Target, a 7-methyl-GTP pyrophosphatase from Bdellovibrionota: MKPLILASTSKYRQSLLQKLHLPFEAIAPEVDEGQFKKNILSPLELAQLLAKEKSQAIAKKFPHAVVIGSDQVACVDQIILDKPGNHENALKQLQLMNNREHYLYTAVCLSFDDKTIEFVDTTTLLMKKCTDLQLNRYLKIDQPYDCAGSYKIESLGITLFEKIDCQDFNAITGLPLIKLCQYLSEIGYELP

Starting design, a 94-residue minibinder: HLSPAAIRRRGQRLVAKSMKLLEEQNDDGENINTGFDFDDDVGQAELTEVRKAAAAQQKQARQAGDEKDQRRLRKIHRKAQMKLIDKRLEAQQQ

Structure prediction before any mutation:
Amino acid sequence: MKPLILASTSKYRQSLLQKLHLPFEAIAPEVDEGQFKKNILSPLELAQLLAKEKSQAIAKKFPHAVVIGSDQVACVDQIILDKPGNHENALKQLQLMNNREHYLYTAVCLSFDDKTIEFVDTTTLLMKKCTDLQLNRYLKIDQPYDCAGSYKIESLGITLFEKIDCQDFNAITGLPLIKLCQYLSEIGYELP
Amino acid sequence: HLSPAAIRRRGQRLVAKSMKLLEEQNDDGENINTGFDFDDDVGQAELTEVRKAAAAQQKQARQAGDEKDQRRLRKIHRKAQMKLIDKRLEAQQQ
């Protein structure tokens, strides 16, 4: 079988891929994401572009490998949500999403044999109508200032939501394993 | 009460007006704090159409290699987004 490479430094994506019991290497992609900020891209386009750029950056160094690149973009009303960095900005993000749907696009690009396979998982999350007091209380507990969207779903963040509509819970946390397994099987990996 | 097509056309006119203002000021689009601000009476629907029109026009400017227009359209898009966010946060507090 071809070597499998995860083009990511994310320990969480590594942990997700480890669930497949396939040997792989995790290698940091050297992609300057800032160069793409000059373009007006939709949240979906940005996720797809960055997943592809990460995958291809590693694939050109390891042309005989199957390389997994991935990126996740959070948005509300097509407004991209970056990491808030502090309490004030986090509160503004939660207020913007309050009583509304927001979306997570988790894009994947598989690069192998000068080909690519690309796919996107979309998660729709409906936030409850919360008071500013509730939002401030949440922020003091989880302090999610390094999280785009200003919440940690795996912690207290679940209490903010009325509904989560997804096809793959693994995509919410970083990597859509269900579809990834399907495409890896098509490439020739045995799963299970 | 405007139709969706009329709102779209107003968004396109706002982009054109904004591009003309930036050109007249010799503003190259690099500094978000200069140029212009959208009037407070521009509604959320119009600002959404400004963002769509600026994105579409920037794609064309990228294909044409027009770097100055790309920067100006990015600035217009960002200013419309900032105004839209402000309007939505004000509505949330009411």

The site consists mostly of target loops and a helix end. The binder's second and third helices meet around the target's K37 to I40, where I40 offers a branched hydrocarbon side chain beside accessible backbone groups. The third helix continues past the target's I79 to Q95 and L96, close to the oppositely charged D77 and R100. All structures and outcomes described here are computed, and none has been measured. Each mutant carries substitutions in the binder and is compared with the working design, the best one so far.

## Mutant 1: positions 51 and 74

R51->N + R74->I replaces two arginines that hydrogen-bond to target backbone: R51 at D77 and Q78, and R74 at K37. R74 also lies against the target's K38 and I40.

The mutant ranks far lower, and the starting design stays. No reliable binding pose emerges, so new contacts cannot be described. Shortening both side chains may remove anchors on separate loops at once.

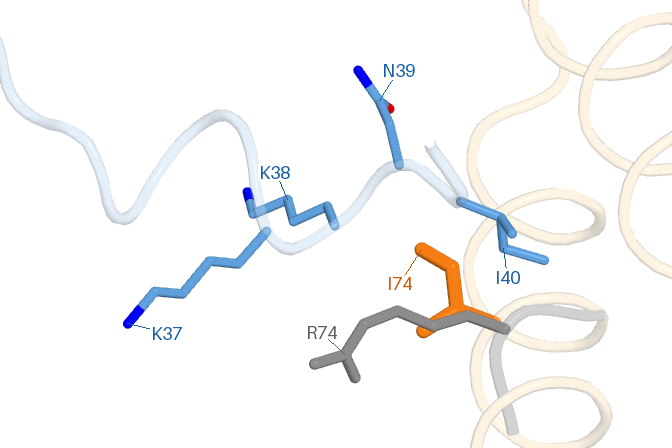
R74->I laid onto the earlier pose near target K37 to I40, with the old side chain gray, the new one orange and target residues blue. The close-ups each come from a single predicted structure, whose polar contacts are dashed; the discussion ignores those that don't recur across predictions.

## Mutant 2: positions 88 and 92

In R88->I + Q92->N, the outgoing arginine forms a salt bridge with target D77 but sits near the like charge of target R100. The glutamine only grazes the target's Q95 and N98.

The modelled interface improves, and this becomes the working design. I88 rests on target L96, while N92 hydrogen-bonds to the backbone of target Q95. Nonpolar contact and relief from repulsion plausibly outweigh the lost salt bridge, and the shorter amide may fit the backbone better. The two contributions cannot be separated.

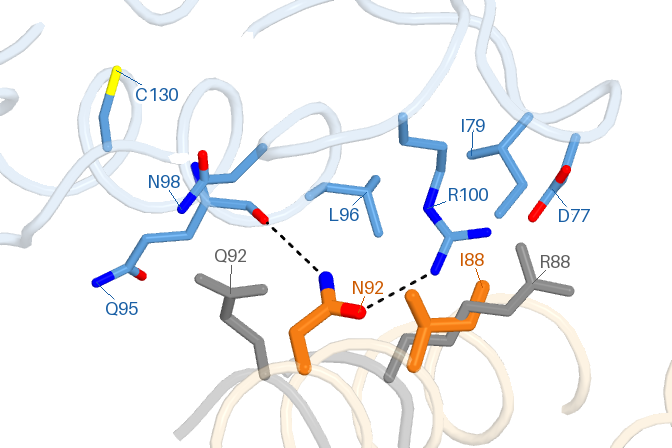
R88->I + Q92->N among target D77, Q95, L96, N98 and R100.

## Mutant 3: positions 62 and 85

R62->K + I85->Y alters an arginine lying against target N39 and an isoleucine touching target I79.

The pair is predicted to be very harmful and is discarded. K62 scarcely reaches N39, although Y85 touches target I79 and L96, and the binder's I88 and N92 add contacts. Those gains do not explain the drop. Lysine may be a poor substitute for arginine's flat guanidinium group, or tyrosine may be too bulky.

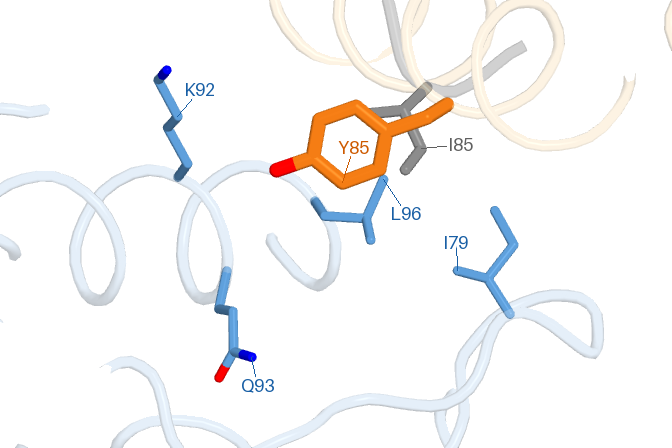
I85->Y beside target I79, K92, Q93 and L96.

## Mutant 4: positions 33 and 52

N33->D + K52->I changes a loop residue and a second-helix residue, neither in steady contact with the target.

This mutant ranks higher and is carried forward. Neither new side chain holds a steady contact either, so the interface offers no direct explanation. Both substitutions make the binder's net charge less positive, which might suit a site bearing lysines and an arginine.

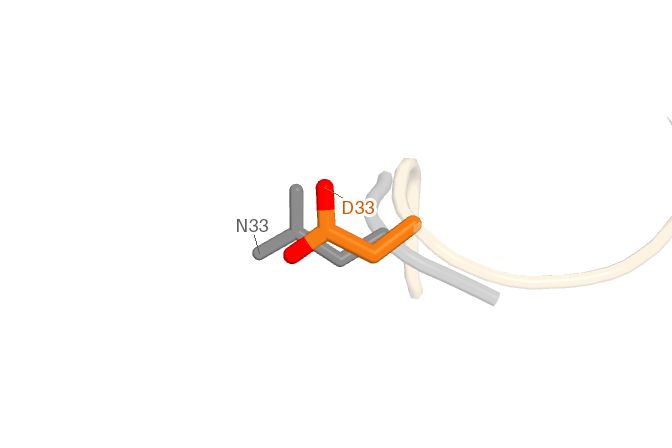
N33->D, with no target residue near enough to draw.

## Mutant 5: positions 62 and 88

R62->M + I88->P exchanges the arginine on target N39 and the isoleucine on target L96.

The modelled interface deteriorates sharply, and neither substitution is kept. M62 still meets N39, but P88 has no lasting contact, the pose shifts, and the binder's I85 loses its contact with L96. Proline lacks the backbone NH that a helix needs, so distortion of the third helix is a likely cause. Losing the arginine may add to it.

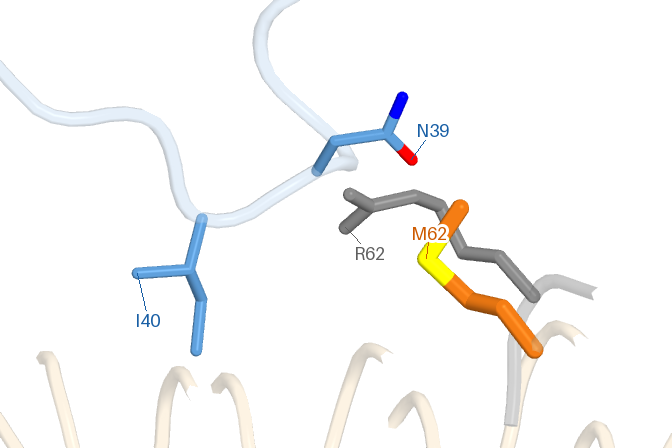
R62->M next to target N39 and I40.

## Mutant 6: positions 62 and 89

With R62->L + L89->Y, the arginine on target N39 changes alongside a leucine that covers target Q95 and L96.

The result ranks much worse and is set aside. L62 only brushes N39. Y89 keeps the leucine's partners and hydrogen-bonds to the backbone of target K92, and the binder's K59 pairs with target E45, but its I85 loses target L96. The ring may crowd that patch. Every replacement of R62 so far accompanies a large drop, which suggests that arginine matters, though it never changes alone.

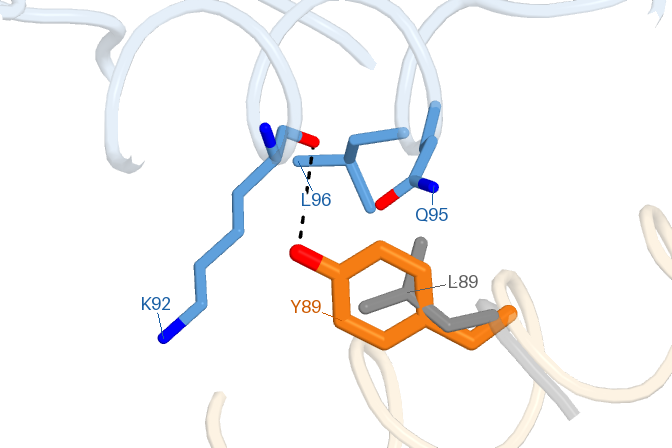
L89->Y beside target K92, Q95 and L96.

## Mutant 7: positions 58 and 92

Q58->A + N92->A removes two amides. Q58 hydrogen-bonds to the backbone of target K38 and I40 and lies against N39 and I40. N92 bonds to the target's Q95 backbone and to R100.

Predicted to be strongly harmful, the pair is dropped. A58 makes only glancing contact with I40, and A92 has no steady partner. A methyl group cannot replace these hydrogen bonds, but this mutant does not show which loss costs more.

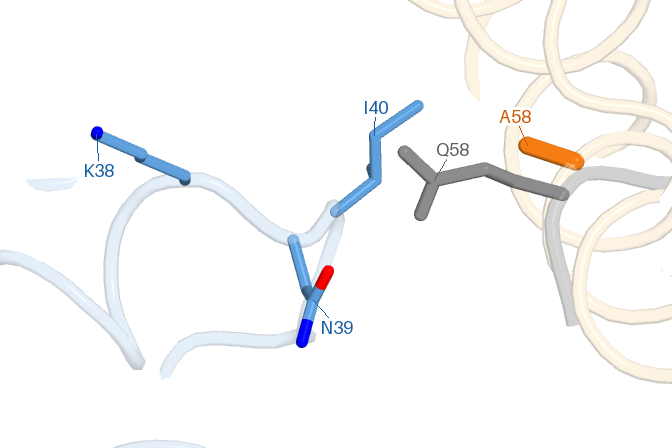
Q58->A facing target K38, N39 and I40.

## Mutant 8: positions 44 and 51

Q44->E + R51->M replaces a glutamine without a steady target contact and the arginine bonded to the backbone of target D77 and Q78.

The mutant ranks better and takes over as the working design. E44 forms a salt bridge with target R100, and M51 lies along target Q78. The binder's T48 now hydrogen-bonds to target D77, and its I52 reaches Q78. Charge pairing and a closer fit of the second helix probably share the gain. Arginine at 51 is evidently dispensable in this setting.

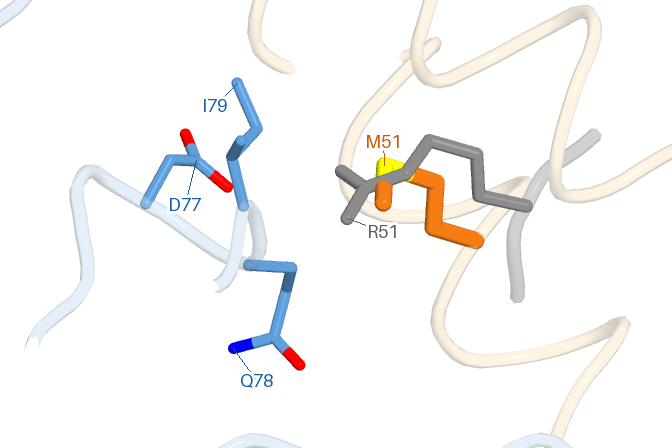
R51->M near target D77, Q78 and I79.

## Mutant 9: positions 73 and 81

L73->N + Q81->L concerns a leucine at the fringe of target I40 and a glutamine resting on target I79.

It ranks lower, leaving the working design unchanged. Both new residues keep similar contacts, and the binder's R62 gains a hydrogen bond to target N39. However, its Q58 slips off N39 and its I85 off target L96. Asparagine is a weaker helix former than leucine, which could unsettle the fit, but the cause is uncertain.

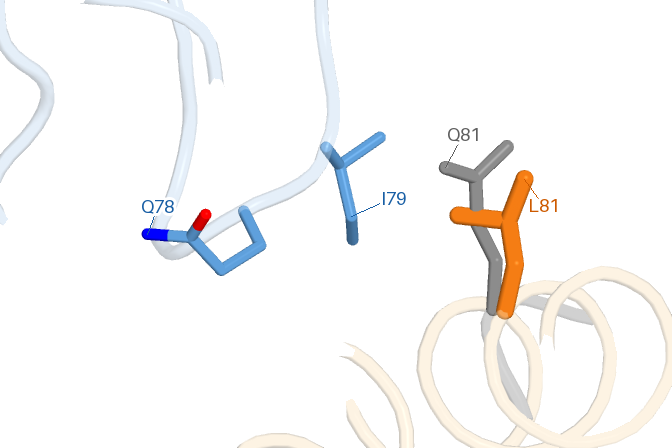
Q81->L beside target Q78 and I79.

## Mutant 10: positions 85 and 89

I85->L + L89->G acts on the binder's nonpolar stripe, where I85 touches target I79 and L96, and L89 touches target Q95 and L96.

The modelled interface deteriorates, so the mutant is rejected. L85 keeps both partners, whereas G89 holds neither, and the binder's N92 loses hydrogen bonds to the target's N98 backbone and R100. Glycine is the likelier culprit, since it removes a side chain and loosens the helix a turn before N92.

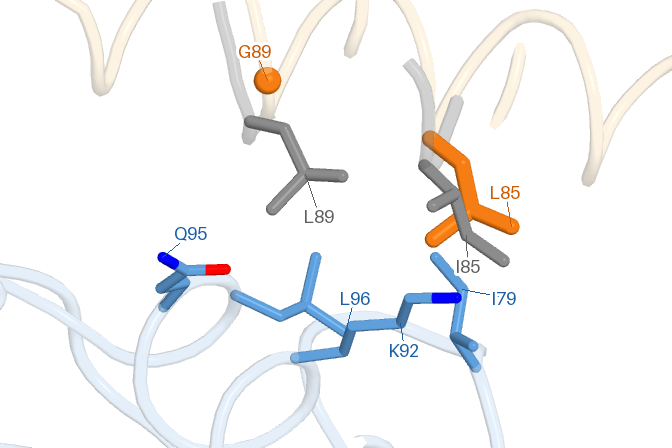
I85->L + L89->G opposite target I79, K92, Q95 and L96.

## Mutant 11: positions 58 and 89

Q58->F + L89->M swaps the glutamine bonded to the target's K38 and I40 backbone, and the leucine over target Q95 and L96.

The pair is predicted to be harmless but brings no gain, and is not adopted. F58 lies on target N39 and I40 without the hydrogen bonds, and M89 keeps the leucine's contacts. The binder's R62 and R74 lose contact with target N39 and K38, respectively. Ring contact may compensate at 58, while flexible methionine seems an adequate stand-in for leucine.

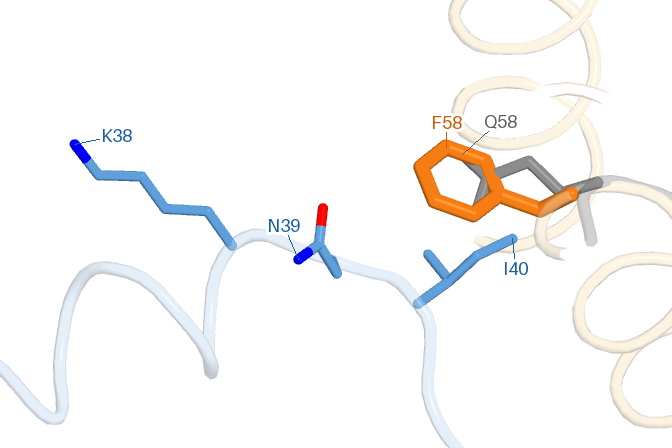
Q58->F against target K38, N39 and I40.

## Mutant 12: positions 73 and 84

In L73->Y + L84->E, the first leucine skims target I40 and the second lies across target D77 and I79.

This mutant ranks far worse and goes no further. Y73 remains peripheral. E84 still touches I79 but brings a negative charge close to D77. The binder's T48 loses D77, and its E44 loses the salt bridge to target R100. Repulsion from D77 probably disturbs this whole polar cluster.

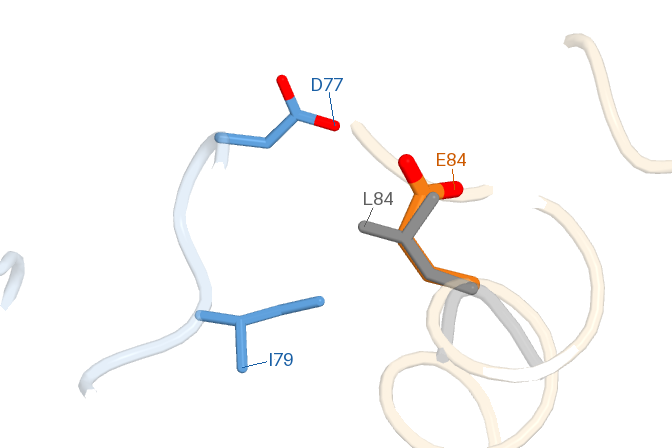
L84->E near target D77 and I79.

## Mutant 13: positions 77 and 92

H77->Y + N92->Q enlarges two binder residues. H77 rests on target I40, while N92 now hydrogen-bonds to the target backbone at Q95, L96 and N98, as well as to R100.

The combination is predicted to be harmful and is not retained. Y77 still meets I40. Q92 bonds to N98 but gives up the bonds to Q95, L96 and R100. Its extra methylene probably carries the amide past the spot that asparagine fits, although tyrosine may also contribute.

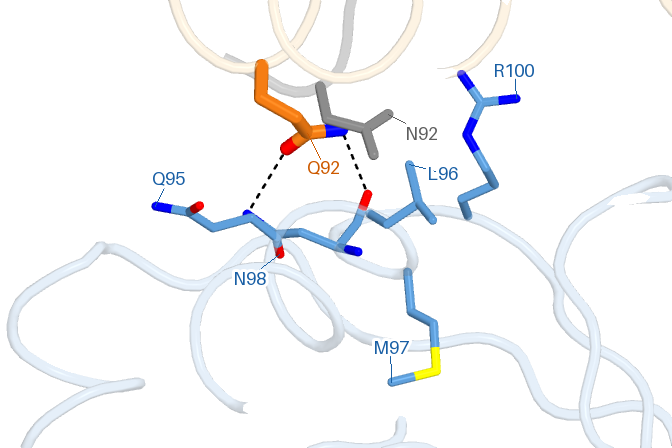
N92->Q beside target Q95 to N98 and R100.

## Mutant 14: positions 55 and 58

A55->G + Q58->N shortens two residues touching target I40, including the glutamine bonded to that loop's backbone.

The ranking is essentially unchanged, and the working design stands. G55 has little contact with I40, and N58 touches it without the backbone bonds. Those bonds again appear dispensable, which points toward N92 as the costlier loss in mutant 7.

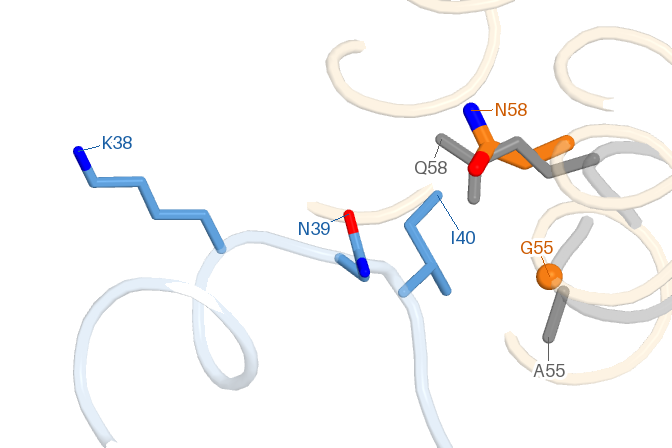
Q58->N + A55->G next to target K38, N39 and I40.

## Mutant 15: positions 48 and 58

T48->I + Q58->H replaces the threonine hydrogen-bonded to target D77 and the glutamine on the target's K38 to I40 stretch.

The mutant ranks worse and is passed over. I48 touches D77 but cannot hydrogen-bond to it, and H58 lies on target N39 and I40. The binder's L84 loses D77, and its N92 loses bonds to target L96 and R100. Given the tolerance at 58, placing hydrocarbon against a carboxylate is the more probable problem.

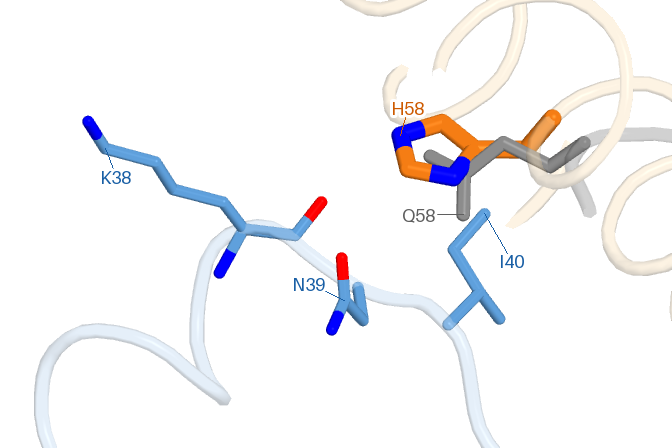
Q58->H alongside target K38, N39 and I40.

## Mutant 16: positions 44 and 74

E44->R + R74->L changes the glutamate paired with target R100, and the arginine that bonds to the target's K38 backbone and lies against K38 and I40.

The modelled interface deteriorates, and both original residues stay. R44 pairs with target D77 but lies near the positive R100, and the binder's T48 and L84 lose D77. L74 keeps the nonpolar contacts without the hydrogen bond. Either the charge reversal or the missing backbone bond could account for the decline.

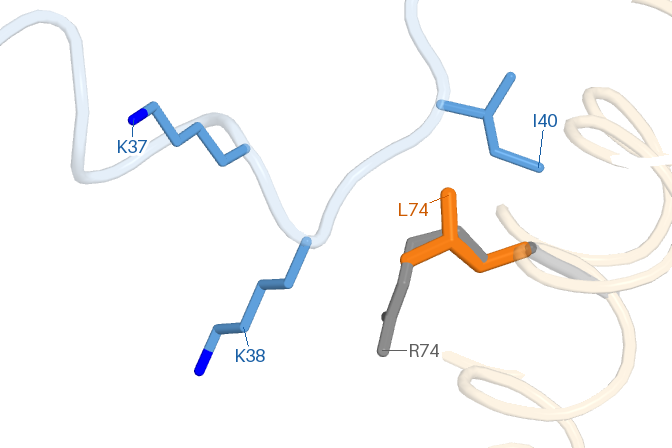
R74->L near target K37, K38 and I40.

## Mutant 17: positions 51 and 77

M51->L + H77->K alters the binder's methionine on target Q78 and its histidine on target I40.

Ranking lower, this mutant is also left behind. L51 keeps Q78, but K77 moves to target L41. The binder's Q58 loses target N39, and its L84 loses target D77. A flexible, charged lysine probably covers I40 less well than a compact ring, though the leucine cannot be ruled out.

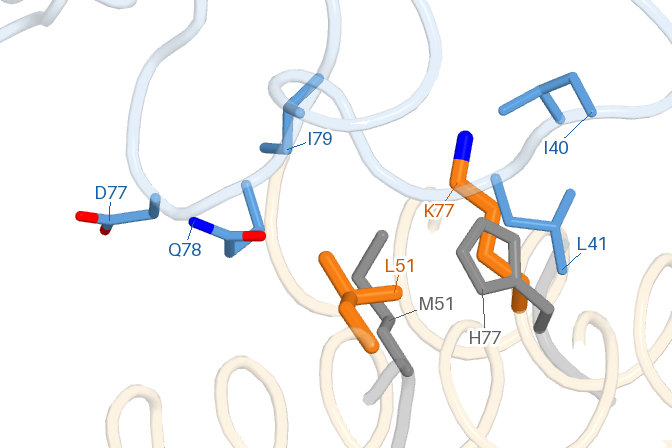
M51->L + H77->K with target I40, L41, D77, Q78 and I79.

## Mutant 18: positions 2 and 58

L2->E + Q58->H combines a change at a terminal leucine that has no steady target contact with one at the glutamine on target N39 and I40.

The mutant ranks about level with the working design, which is retained. E2 stays out of steady contact, while H58 and the binder's A55 shift toward target L41. The binder's T48 loses target D77, and its E44 approaches that like charge. Histidine thus seems tolerable at 58, supporting T48->I as the liability in mutant 15, although a lost T48 hydrogen bond alone seems insufficient to explain that drop.

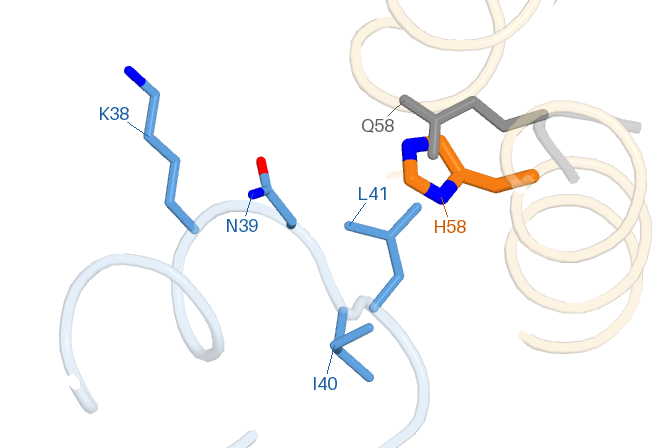
Q58->H among target K38, N39, I40 and L41.

## The final design

The best design overall is mutant 8, carrying N33->D + Q44->E + R51->M + K52->I + R88->I + Q92->N. It ranks far higher than the start, and its interface is predicted with confidence.

Final sequence: HLSPAAIRRRGQRLVAKSMKLLEEQNDDGENIDTGFDFDDDVGEAELTEVMIAAAAQQKQARQAGDEKDQRRLRKIHRKAQMKLIDKILEANQQ

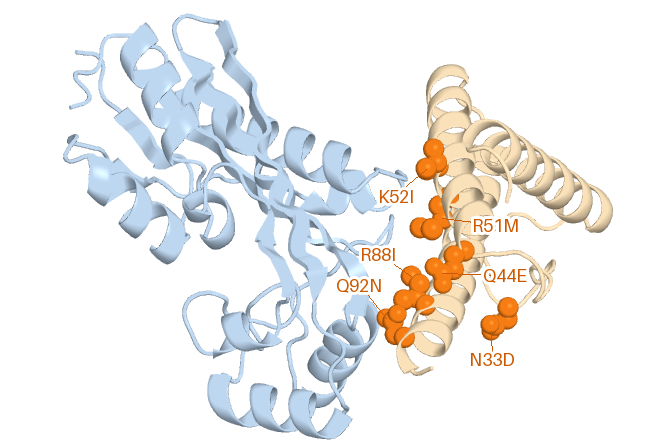
The final complex, with the target pale blue, the binder pale orange and the side chains that differ from the start as orange spheres.

## What the target asks of a binder

The predictions favor a nonpolar stripe on the third helix, with binder L84, I85, I88 and L89 covering target I79 and L96. Medium-sized aliphatic side chains suit it, and methionine appears acceptable at 89. Just beyond it, binder position 92 favors asparagine, whose short amide reaches the target's Q95, L96 and N98 backbone and R100.

Around target D77 and R100, the favored arrangement is an acid at binder 44 facing R100, a small hydroxyl at 48 beside D77, and methionine and isoleucine at 51 and 52 along target Q78. At the target's K38 to I40 loop, the predictions favor keeping binder R62, R74 and H77, whereas position 58 accepts several polar or aromatic side chains.

Because substitutions come in pairs, these individual preferences remain inferences. They argue against proline, glycine or tyrosine within the nonpolar stripe, an acid at binder 84 next to target D77, and positive charge at binder 44 or 88 next to target R100.